The surface that the binder covered was a short helix, rich in aromatic and aliphatic side chains, together with the loops beside it. It belonged to an FeS cluster biogenesis domain-containing protein from Fundicoccus ignavus. All structures and outcomes described here were computed predictions, untested by experiment.

Target sequence: MMELTFTEAAVSALSERHAVNQLSLFYDAGTEVCACANSGVFRLIANDNNDPYDTIIDTNLGQVKAQGWAMIYLDAHNVIDYSSDRHSFVLKSERGFLNLNLSLKVLPNETVASK

Starting binder sequence: SPMVDWLADVLRKLRRYVEDLKASDASRRRKRELVRGLEKAIIDLRNMLDEAEKDPSVRRRVRRLKRELDEVKKILDEVVN

Modelled complex:
Amino acid sequence: MMELTFTEAAVSALSERHAVNQLSLFYDAGTEVCACANSGVFRLIANDNNDPYDTIIDTNLGQVKAQGWAMIYLDAHNVIDYSSDRHSFVLKSERGFLNLNLSLKVLPNETVASK
Amino acid sequence: SPMVDWLADVLRKLRRYVEDLKASDASRRRKRELVRGLEKAIIDLRNMLDEAEKDPSVRRRVRRLKRELDEVKKILDEVVN
Repeated sequence: MMELTFTEAAVSALSERHAVNQLSLFYDAGTEVCACANSGVFRLIANDNNDPYDTIIDTNLGQVKAQGWAMIYLDAHNVIDYSSDRHSFVLKSERGFLNLNLSLKVLPNETVASK
Repeated sequence: SPMVDWLADVLRKLRRYVEDLKASDASRRRKRELVRGLEKAIIDLRNMLDEAEKDPSVRRRVRRLKRELDEVKKILDEVVN
């Protein structure tokens, strides 16, 4: 069973950015950001109302939406931390660092259906 | 090679996921949606294995992984048929 946990530092960093709602762990497979080793990269997205997600990960920060097929790139015990030195979130596991620069994108809270 | 070790691990998990998907009672529509992502993963892994094959020190191991990836592709094709 795959686990995902946010450290206290990560929770604090997300809270400071008002980014604790409607979280998704998105694997961006179409980018050429890292063409030498892996064509895709994980990102955190807050206020994410898009629907490519078919999986829910229960975490210490609540439910996080994810793409089930992309979980092949994770390990059994995964941790999202925040590095003050890097000024970034990091994704790591029992194997080591999976992504040293886990980006956070906070989408607008639009009220499209408010009326 | 840490890169080849990682590729082997991803391939192992991909095979497991594809086998579980084939055996699952998920709807035909759900299976087709998942196959799209898995086909992209197979393409990405093949490209990464092709790149890794340029290093002679790991070439035999990489070629073995490419054969295993071909086996996973065959299983994936059965999910939608």

The binder had 81 residues in three helices, the first two facing the target's Trp69, Ile72 and Tyr73. Each candidate was made from the best design so far, the incumbent, and compared with it. Mutated residues were always the binder's, and the partners they touched were the target's.

The first candidate changed tyrosine 17 to phenylalanine in the first helix and leucine 38 to phenylalanine in the second. Both original residues rested against the target's Trp69, and Tyr17 also met Gly68. Introducing the pair sharply lowered predicted affinity, and no reliable pose emerged. Either the missing hydroxyl or the added bulk beside Trp69 could have been responsible.

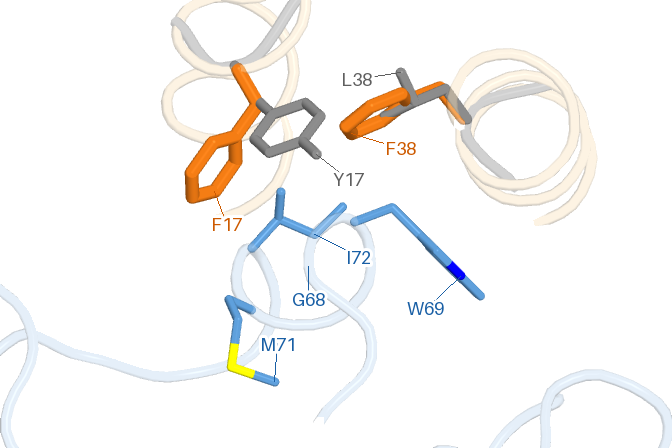
Phe17 and Phe38 overlaid on the incumbent's pose near target Gly68, Trp69 and Ile72, with old side chains gray, new ones orange and target residues blue. The close-ups each come from a single predicted structure, whose polar contacts are dashed; the text counts only contacts that most of the models share.

The next candidate paired tyrosine 17 to phenylalanine with leucine 14 to valine, at a first-helix position that lay against the target's Ile72. This variant was predicted to bind much less tightly than the incumbent, and its placement was uncertain. Valine, shorter and less suited to helices, may have left Ile72 poorly covered, although the lost hydroxyl was again a suspect.

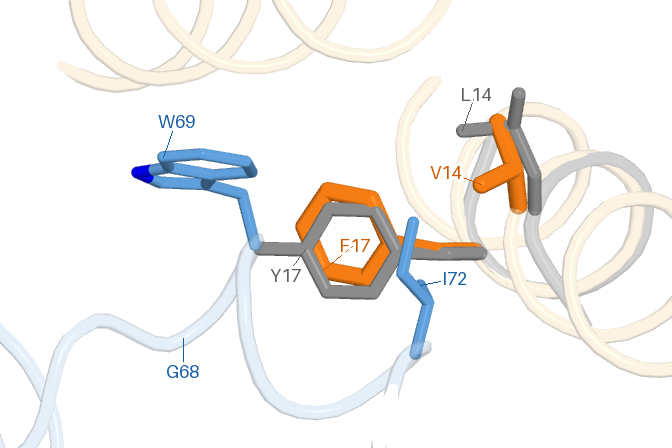
Val14 and Phe17 overlaid on the incumbent's pose, with target Gly68, Trp69 and Ile72.

Aspartate 5 to proline, alanine 41 to arginine and aspartate 44 to leucine came together. Asp5 had no lasting partner, while in the second helix Ala41 touched the target's Trp69 and Asp44 hydrogen-bonded to Ser39. In a word, the prediction was worse, and by far. With no credible pose, the possible causes included a proline-distorted helix, a crowded arginine and a lost hydrogen bond.

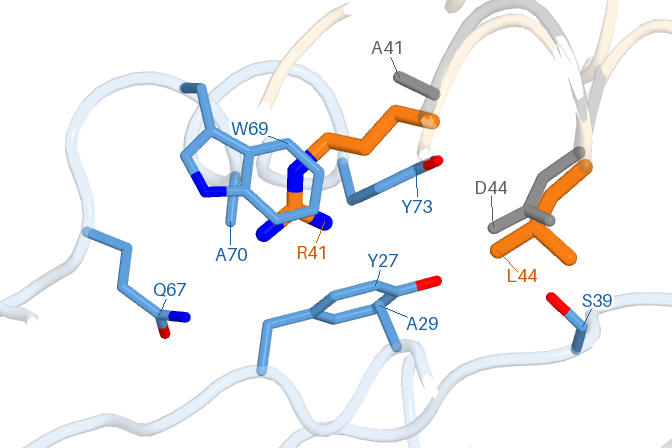
Arg41 and Leu44 overlaid on the incumbent's pose, near target Ser39, Trp69 and Tyr73.

Lysine 13 to arginine was combined with tyrosine 17 to alanine. Lys13 had lain along the target's Ile72 and hydrogen-bonded to the backbone of Ile72 and Leu74, while Tyr17 covered Gly68 and Trp69. Where these mutations were made, predicted affinity slipped, and the pose became doubtful. Alanine removed an aromatic ring, and arginine's broad tip may have suited the backbone carbonyls less well than lysine's compact amine.

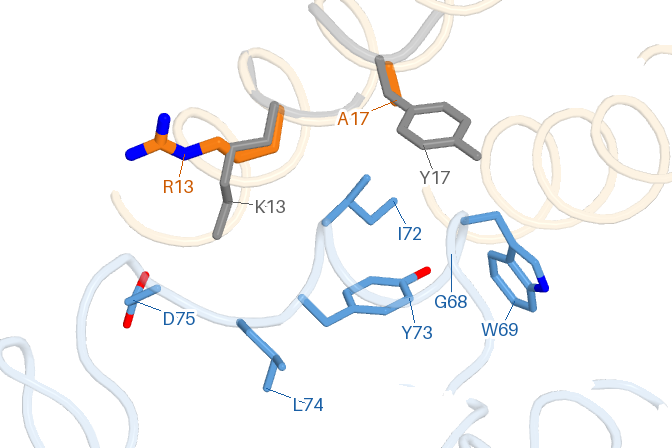
Arg13 and Ala17 overlaid on the incumbent's pose, with target Trp69, Ile72 and Leu74.

Tyrosine 17 to phenylalanine, at the Gly68 and Trp69 contact, was then joined by leucine 34 to methionine, in a second-helix residue that only grazed the target's Asp54. Next to the incumbent, the variant was predicted to bind worse, with no dependable pose. The recurring losses suggested that the tyrosine hydroxyl mattered, though it was never removed alone and had no identified hydrogen bond.

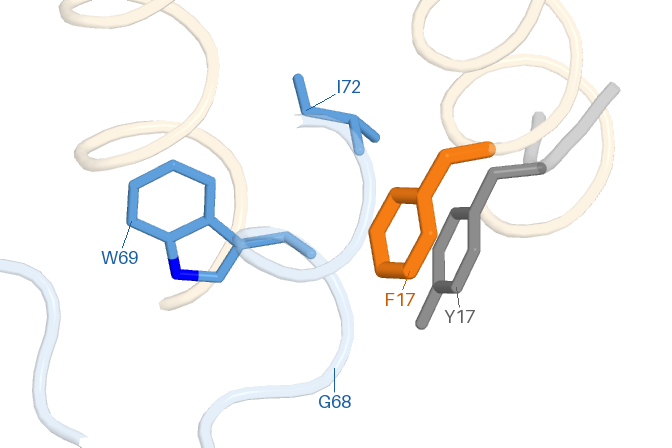
Tyrosine 17 to phenylalanine, beside target Gly68, Trp69 and Ile72.

Aspartate 9 to glutamate accompanied leucine 38 to phenylalanine. Asp9, in the first helix, sat near the like charge of the target's Asp75, and Leu38 met Trp69. The prediction amounted to a heavy loss for binding, and the complex could not be modelled with confidence. Glutamate preserved the potential repulsion, while phenylalanine, now in two unsuccessful candidates, was perhaps too large for its place.

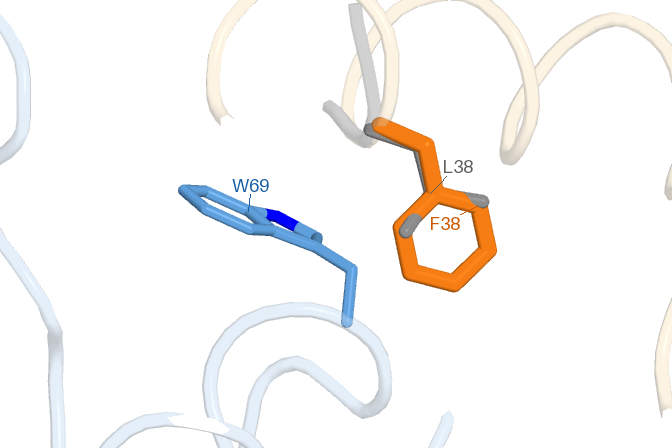
Phe38 overlaid on the incumbent's pose, beside target Trp69.

Methionine 3 to tryptophan and valine 10 to phenylalanine both altered the first helix. Met3 had no regular contact, whereas Val10 sat on the target's Ile72 and Tyr73. Introducing them raised predicted affinity, and this candidate became the incumbent. Trp3 lay against Arg95, and Phe10 kept valine's partners. The binder's Lys40 also reached Ser39, and its Asp44 gained a hydrogen bond to Tyr73. Added aromatic contact or the adjusted fit may have helped, but neither mutation could be credited separately.

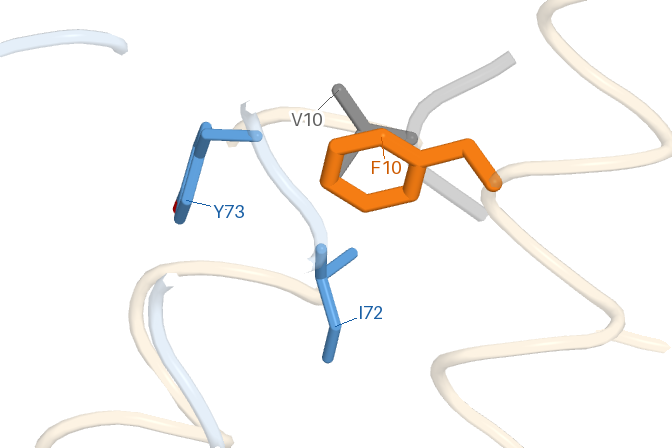
Valine 10 to phenylalanine, with target Ile72 and Tyr73.

Aspartate 44 to leucine and asparagine 47 to leucine followed in the second helix. Asp44 now both touched and hydrogen-bonded to the target's Tyr73, while Asn47 had no consistent partner. This variant was expected to bind far less tightly, and it found no convincing pose. Leucine could not accept a hydrogen bond from the tyrosine hydroxyl, a plausible reason for the loss.

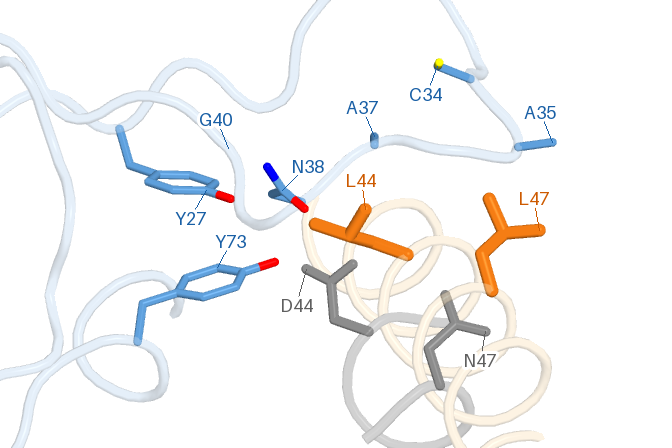
Leucine substitutions at binder positions 44 and 47, near target Ala37, Asn38 and Tyr73.

Glycine 37 to histidine was paired with asparagine 47 to serine. Gly37, in the second helix, scarcely reached the target's Trp69, and Asn47 still lacked a partner. The predicted verdict was better, and both mutations were carried forward. His37 packed against Trp69 and Ser47 brushed the target's Ala37 and Asn38, although the binder's Leu38 lost Trp69 and its Lys40 lost Ser39. Histidine probably supplied a useful ring contact, and replacing glycine may also have steadied the helix.

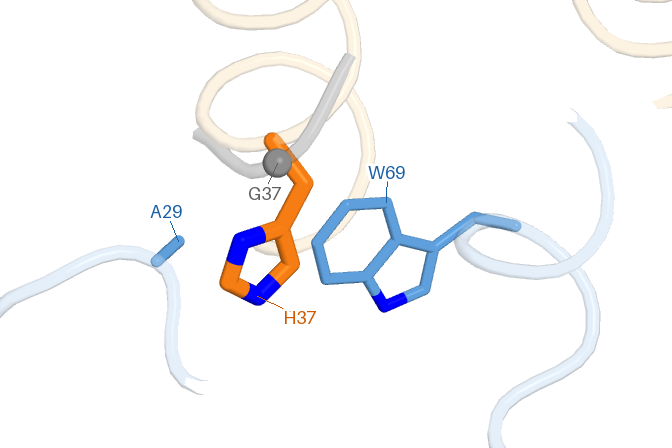
Glycine 37 to histidine, with target Ala29 and Trp69.

Phenylalanine 10 to tyrosine came with methionine 48 to glutamine. Phe10 rested on the target's Ile72 and Tyr73, and Met48, in the second helix, lightly touched Asn38. With these mutations, predicted affinity fell steeply and no trustworthy pose remained. Both added polarity, which may have buried an unpaired hydroxyl at the interface or weakened the binder's own packing.

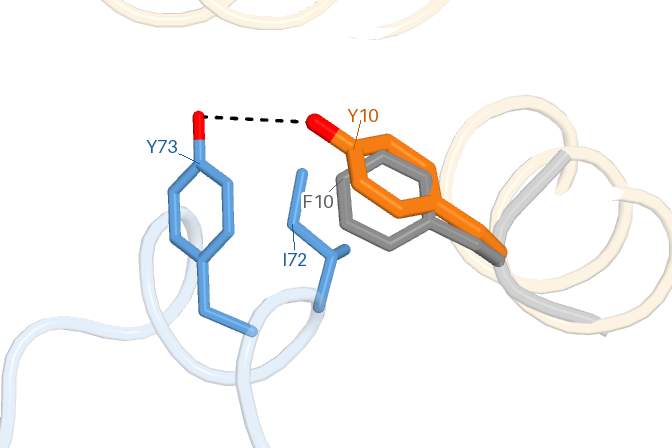
Phenylalanine 10 to tyrosine, with target Ile72 and Tyr73.

Leucine 34 to serine, alanine 41 to serine and isoleucine 43 to valine all lay in the second helix. The original residues touched the target's Trp69, Tyr73 and Ala37, respectively. Beside the incumbent, this variant was predicted to bind much worse, and its position was unresolved. The serines put polar groups against aromatic rings, probably a poor exchange for hydrocarbon contact.

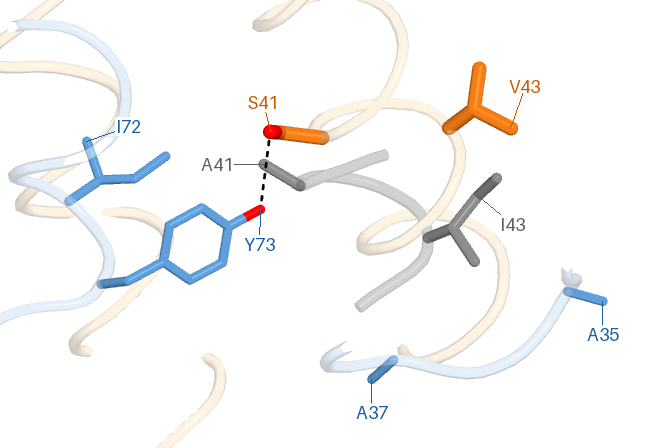
Alanine 41 to serine and isoleucine 43 to valine, near target Ala37, Ile72 and Tyr73.

Alanine 41 to glycine was combined with aspartate 44 to arginine. Both original residues touched the target's Tyr73, and Asp44 hydrogen-bonded to it and to the backbone of Asn38. The result read as a major loss for predicted binding, without a secure pose. Glycine removed a methyl group and may have loosened the helix, while arginine replaced a short hydrogen-bond acceptor with a long, positive donor.

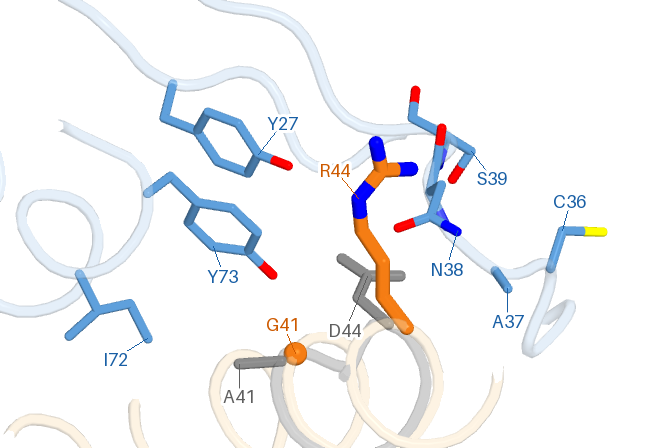
Gly41 and Arg44 overlaid on the incumbent's pose, near target Asn38, Ser39 and Tyr73.

Isoleucine 43 to valine and serine 47 to alanine trimmed residues facing a target loop, where Ile43 touched Ala37 and Ser47 skimmed Ala37 and Asn38. Introducing them left predicted affinity about the same, and the incumbent stayed. The smaller side chains kept those contacts, suggesting a tolerant edge and making Val43 an unlikely cause of the earlier loss.

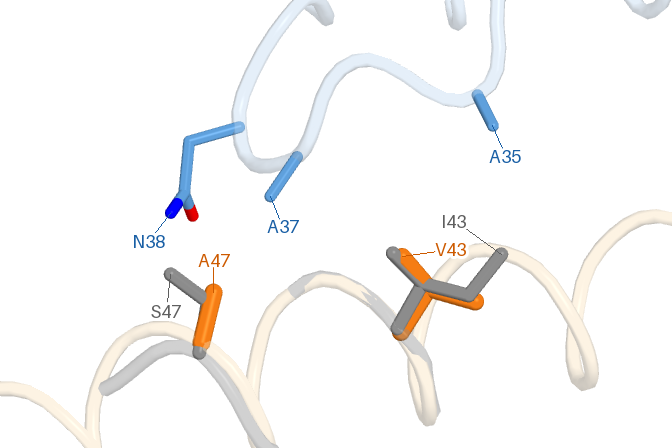
Isoleucine 43 to valine and serine 47 to alanine, with target Ala35, Ala37 and Asn38.

The next candidate combined phenylalanine 10 to valine, leucine 11 to isoleucine and, in the third helix, glutamate 78 to glutamine. Only Phe10 had steady partners, the target's Ile72 and Tyr73. The variant was predicted to bind more tightly and became the incumbent. Val10 kept both partners, and Ile11 and Gln78 made no lasting contact, but the pose shifted. The binder's Asp9 formed a salt bridge with Arg95, its Trp6 traded a hydrogen bond to Asp75 for packing on Tyr73, and its Leu38 regained Trp69. Its Leu34 and Ala41 lost their packing on Trp69 and Tyr73, respectively. The gain may have come from this reseating, which could not be assigned to one mutation.

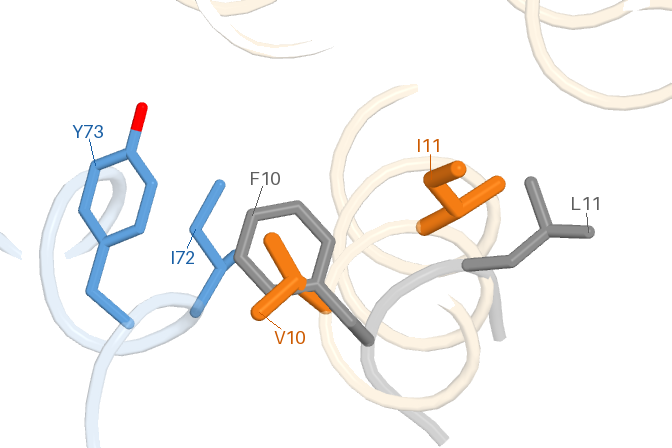
Phenylalanine 10 to valine and leucine 11 to isoleucine, with target Ile72 and Tyr73.

Arginine 61 to tyrosine, in the third helix, and valine 80 to leucine, in the tail, replaced residues with no steady target contact. The prediction could be summed up as neutral, and neither was kept. The new side chains also stayed clear of the target, which probably explained the indifference.

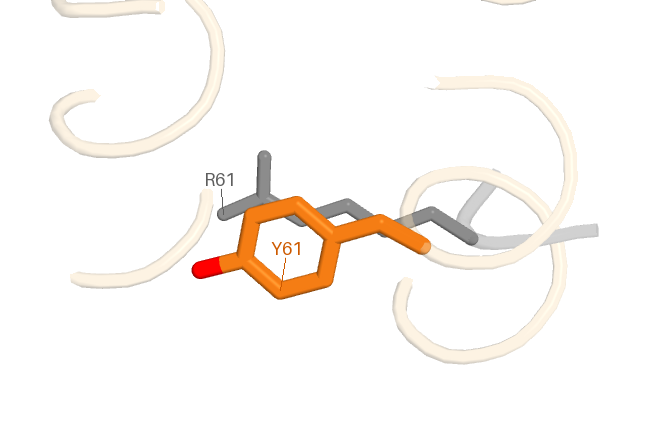
Arginine 61 to tyrosine, with no target residue close enough to be drawn.

Arginine 16 to glutamate, in the first helix, and valine 72 to threonine, in the third, likewise involved residues without regular partners. With both made, predicted affinity was preserved and the incumbent remained. Neither replacement engaged the target, so even a charge reversal seemed tolerable there.

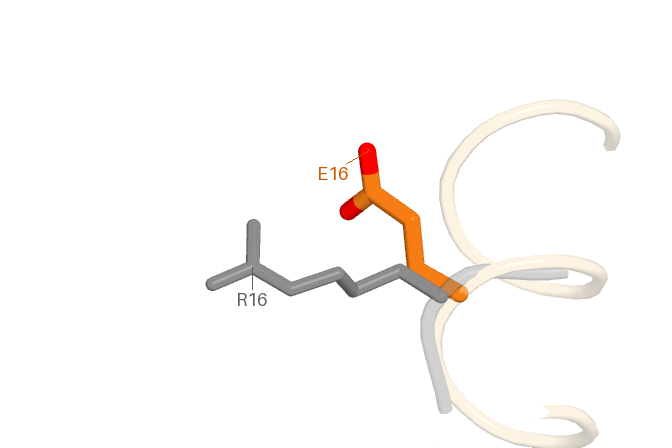
Arginine 16 to glutamate, with no target residue within drawing range.

Tryptophan 3 to methionine was paired with isoleucine 43 to valine. In the shifted pose, neither original residue held a steady contact. The variant was predicted to bind about as well as the incumbent and was not adopted. Its new side chains found no partners either, implying that whatever Trp3 had once contributed was now dispensable.

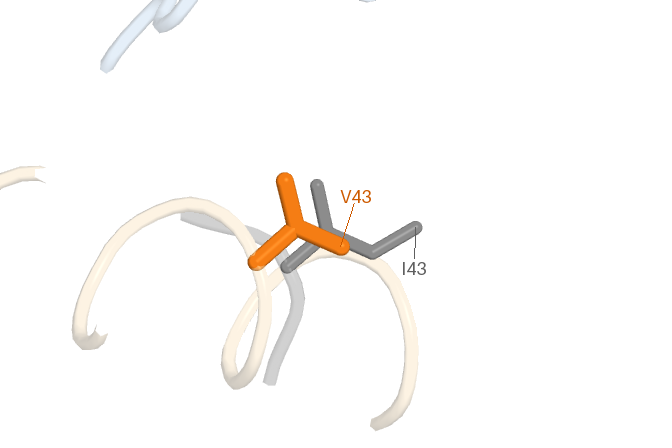
Isoleucine 43 to valine, with no target residue near enough to show.

Histidine 37 to alanine, alanine 41 to valine and lysine 74 to arginine were made together. His37 packed against the target's Trp69, Ala41 grazed Trp69 and Tyr73, and Lys74, in the third helix, had no stable partner. The predicted outcome was a large loss for binding. Yet Ala37 still met Trp69, Val41 pressed on both rings, Arg74 remained unengaged, and the binder's Lys40 gained the target's Ala29 and Gly30. These contacts did not explain the loss, though removal of the histidine ring or crowding by valine may have contributed.

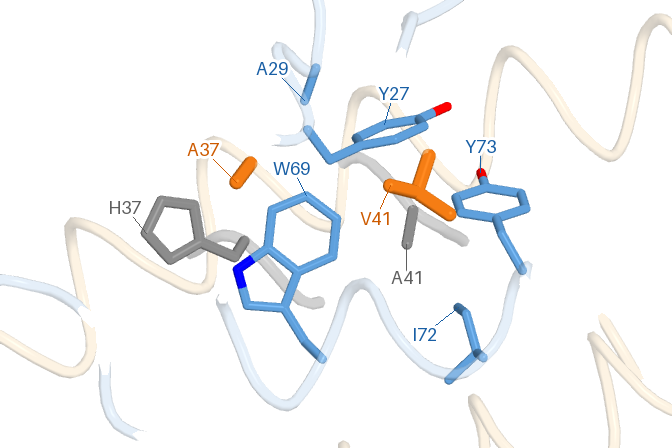
Histidine 37 to alanine and alanine 41 to valine, near target Trp69, Ile72 and Tyr73.

The best design overall was therefore the fourteenth candidate, predicted to bind far better than the start and with a confidently modelled interface. It carried Trp3, Ile11, His37, Ser47 and Gln78, with position 10 restored to valine.

Final binder sequence: SPWVDWLADVIRKLRRYVEDLKASDASRRRKRELVRHLEKAIIDLRSMLDEAEKDPSVRRRVRRLKRELDEVKKILDQVVN

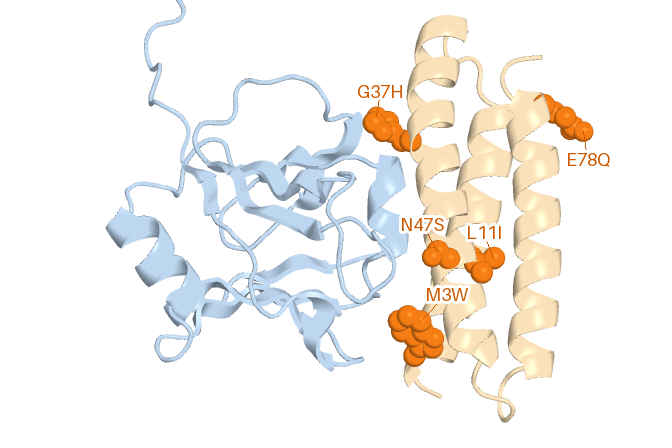
The whole final complex, with the target pale blue, the binder pale orange and side chains that differ from the start as orange spheres.

The predictions favored a binder that closely covered the target's short helix. Binder Tyr17, His37 and Leu38 gathered around Trp69, Val10 and Leu14 covered Ile72, and Trp6 and Val10 met Tyr73. Position 10 accommodated valine or phenylalanine, suggesting a need for a nonpolar side chain more than a particular size. Around this core, binder Lys13 donated hydrogen bonds to the backbone of Ile72 and Leu74, while binder Asp9 and Arg30 formed salt bridges with the target's Arg95 and Asp54.

The predictions also favored keeping tyrosine at binder position 17, alanine at 41 and aspartate at 44, although Asp44 was not among the final contacts. Every candidate replacing one of these fared worse, as did those with phenylalanine at 38, tyrosine at 10 or serine at 34. Since mutations always came in groups, these cautions were inferences. Peripheral positions such as 43 and 47 allowed modest variation, whereas extra bulk or polarity beside the target's aromatic rings generally appeared best avoided unless, as at position 37, there was room to fill.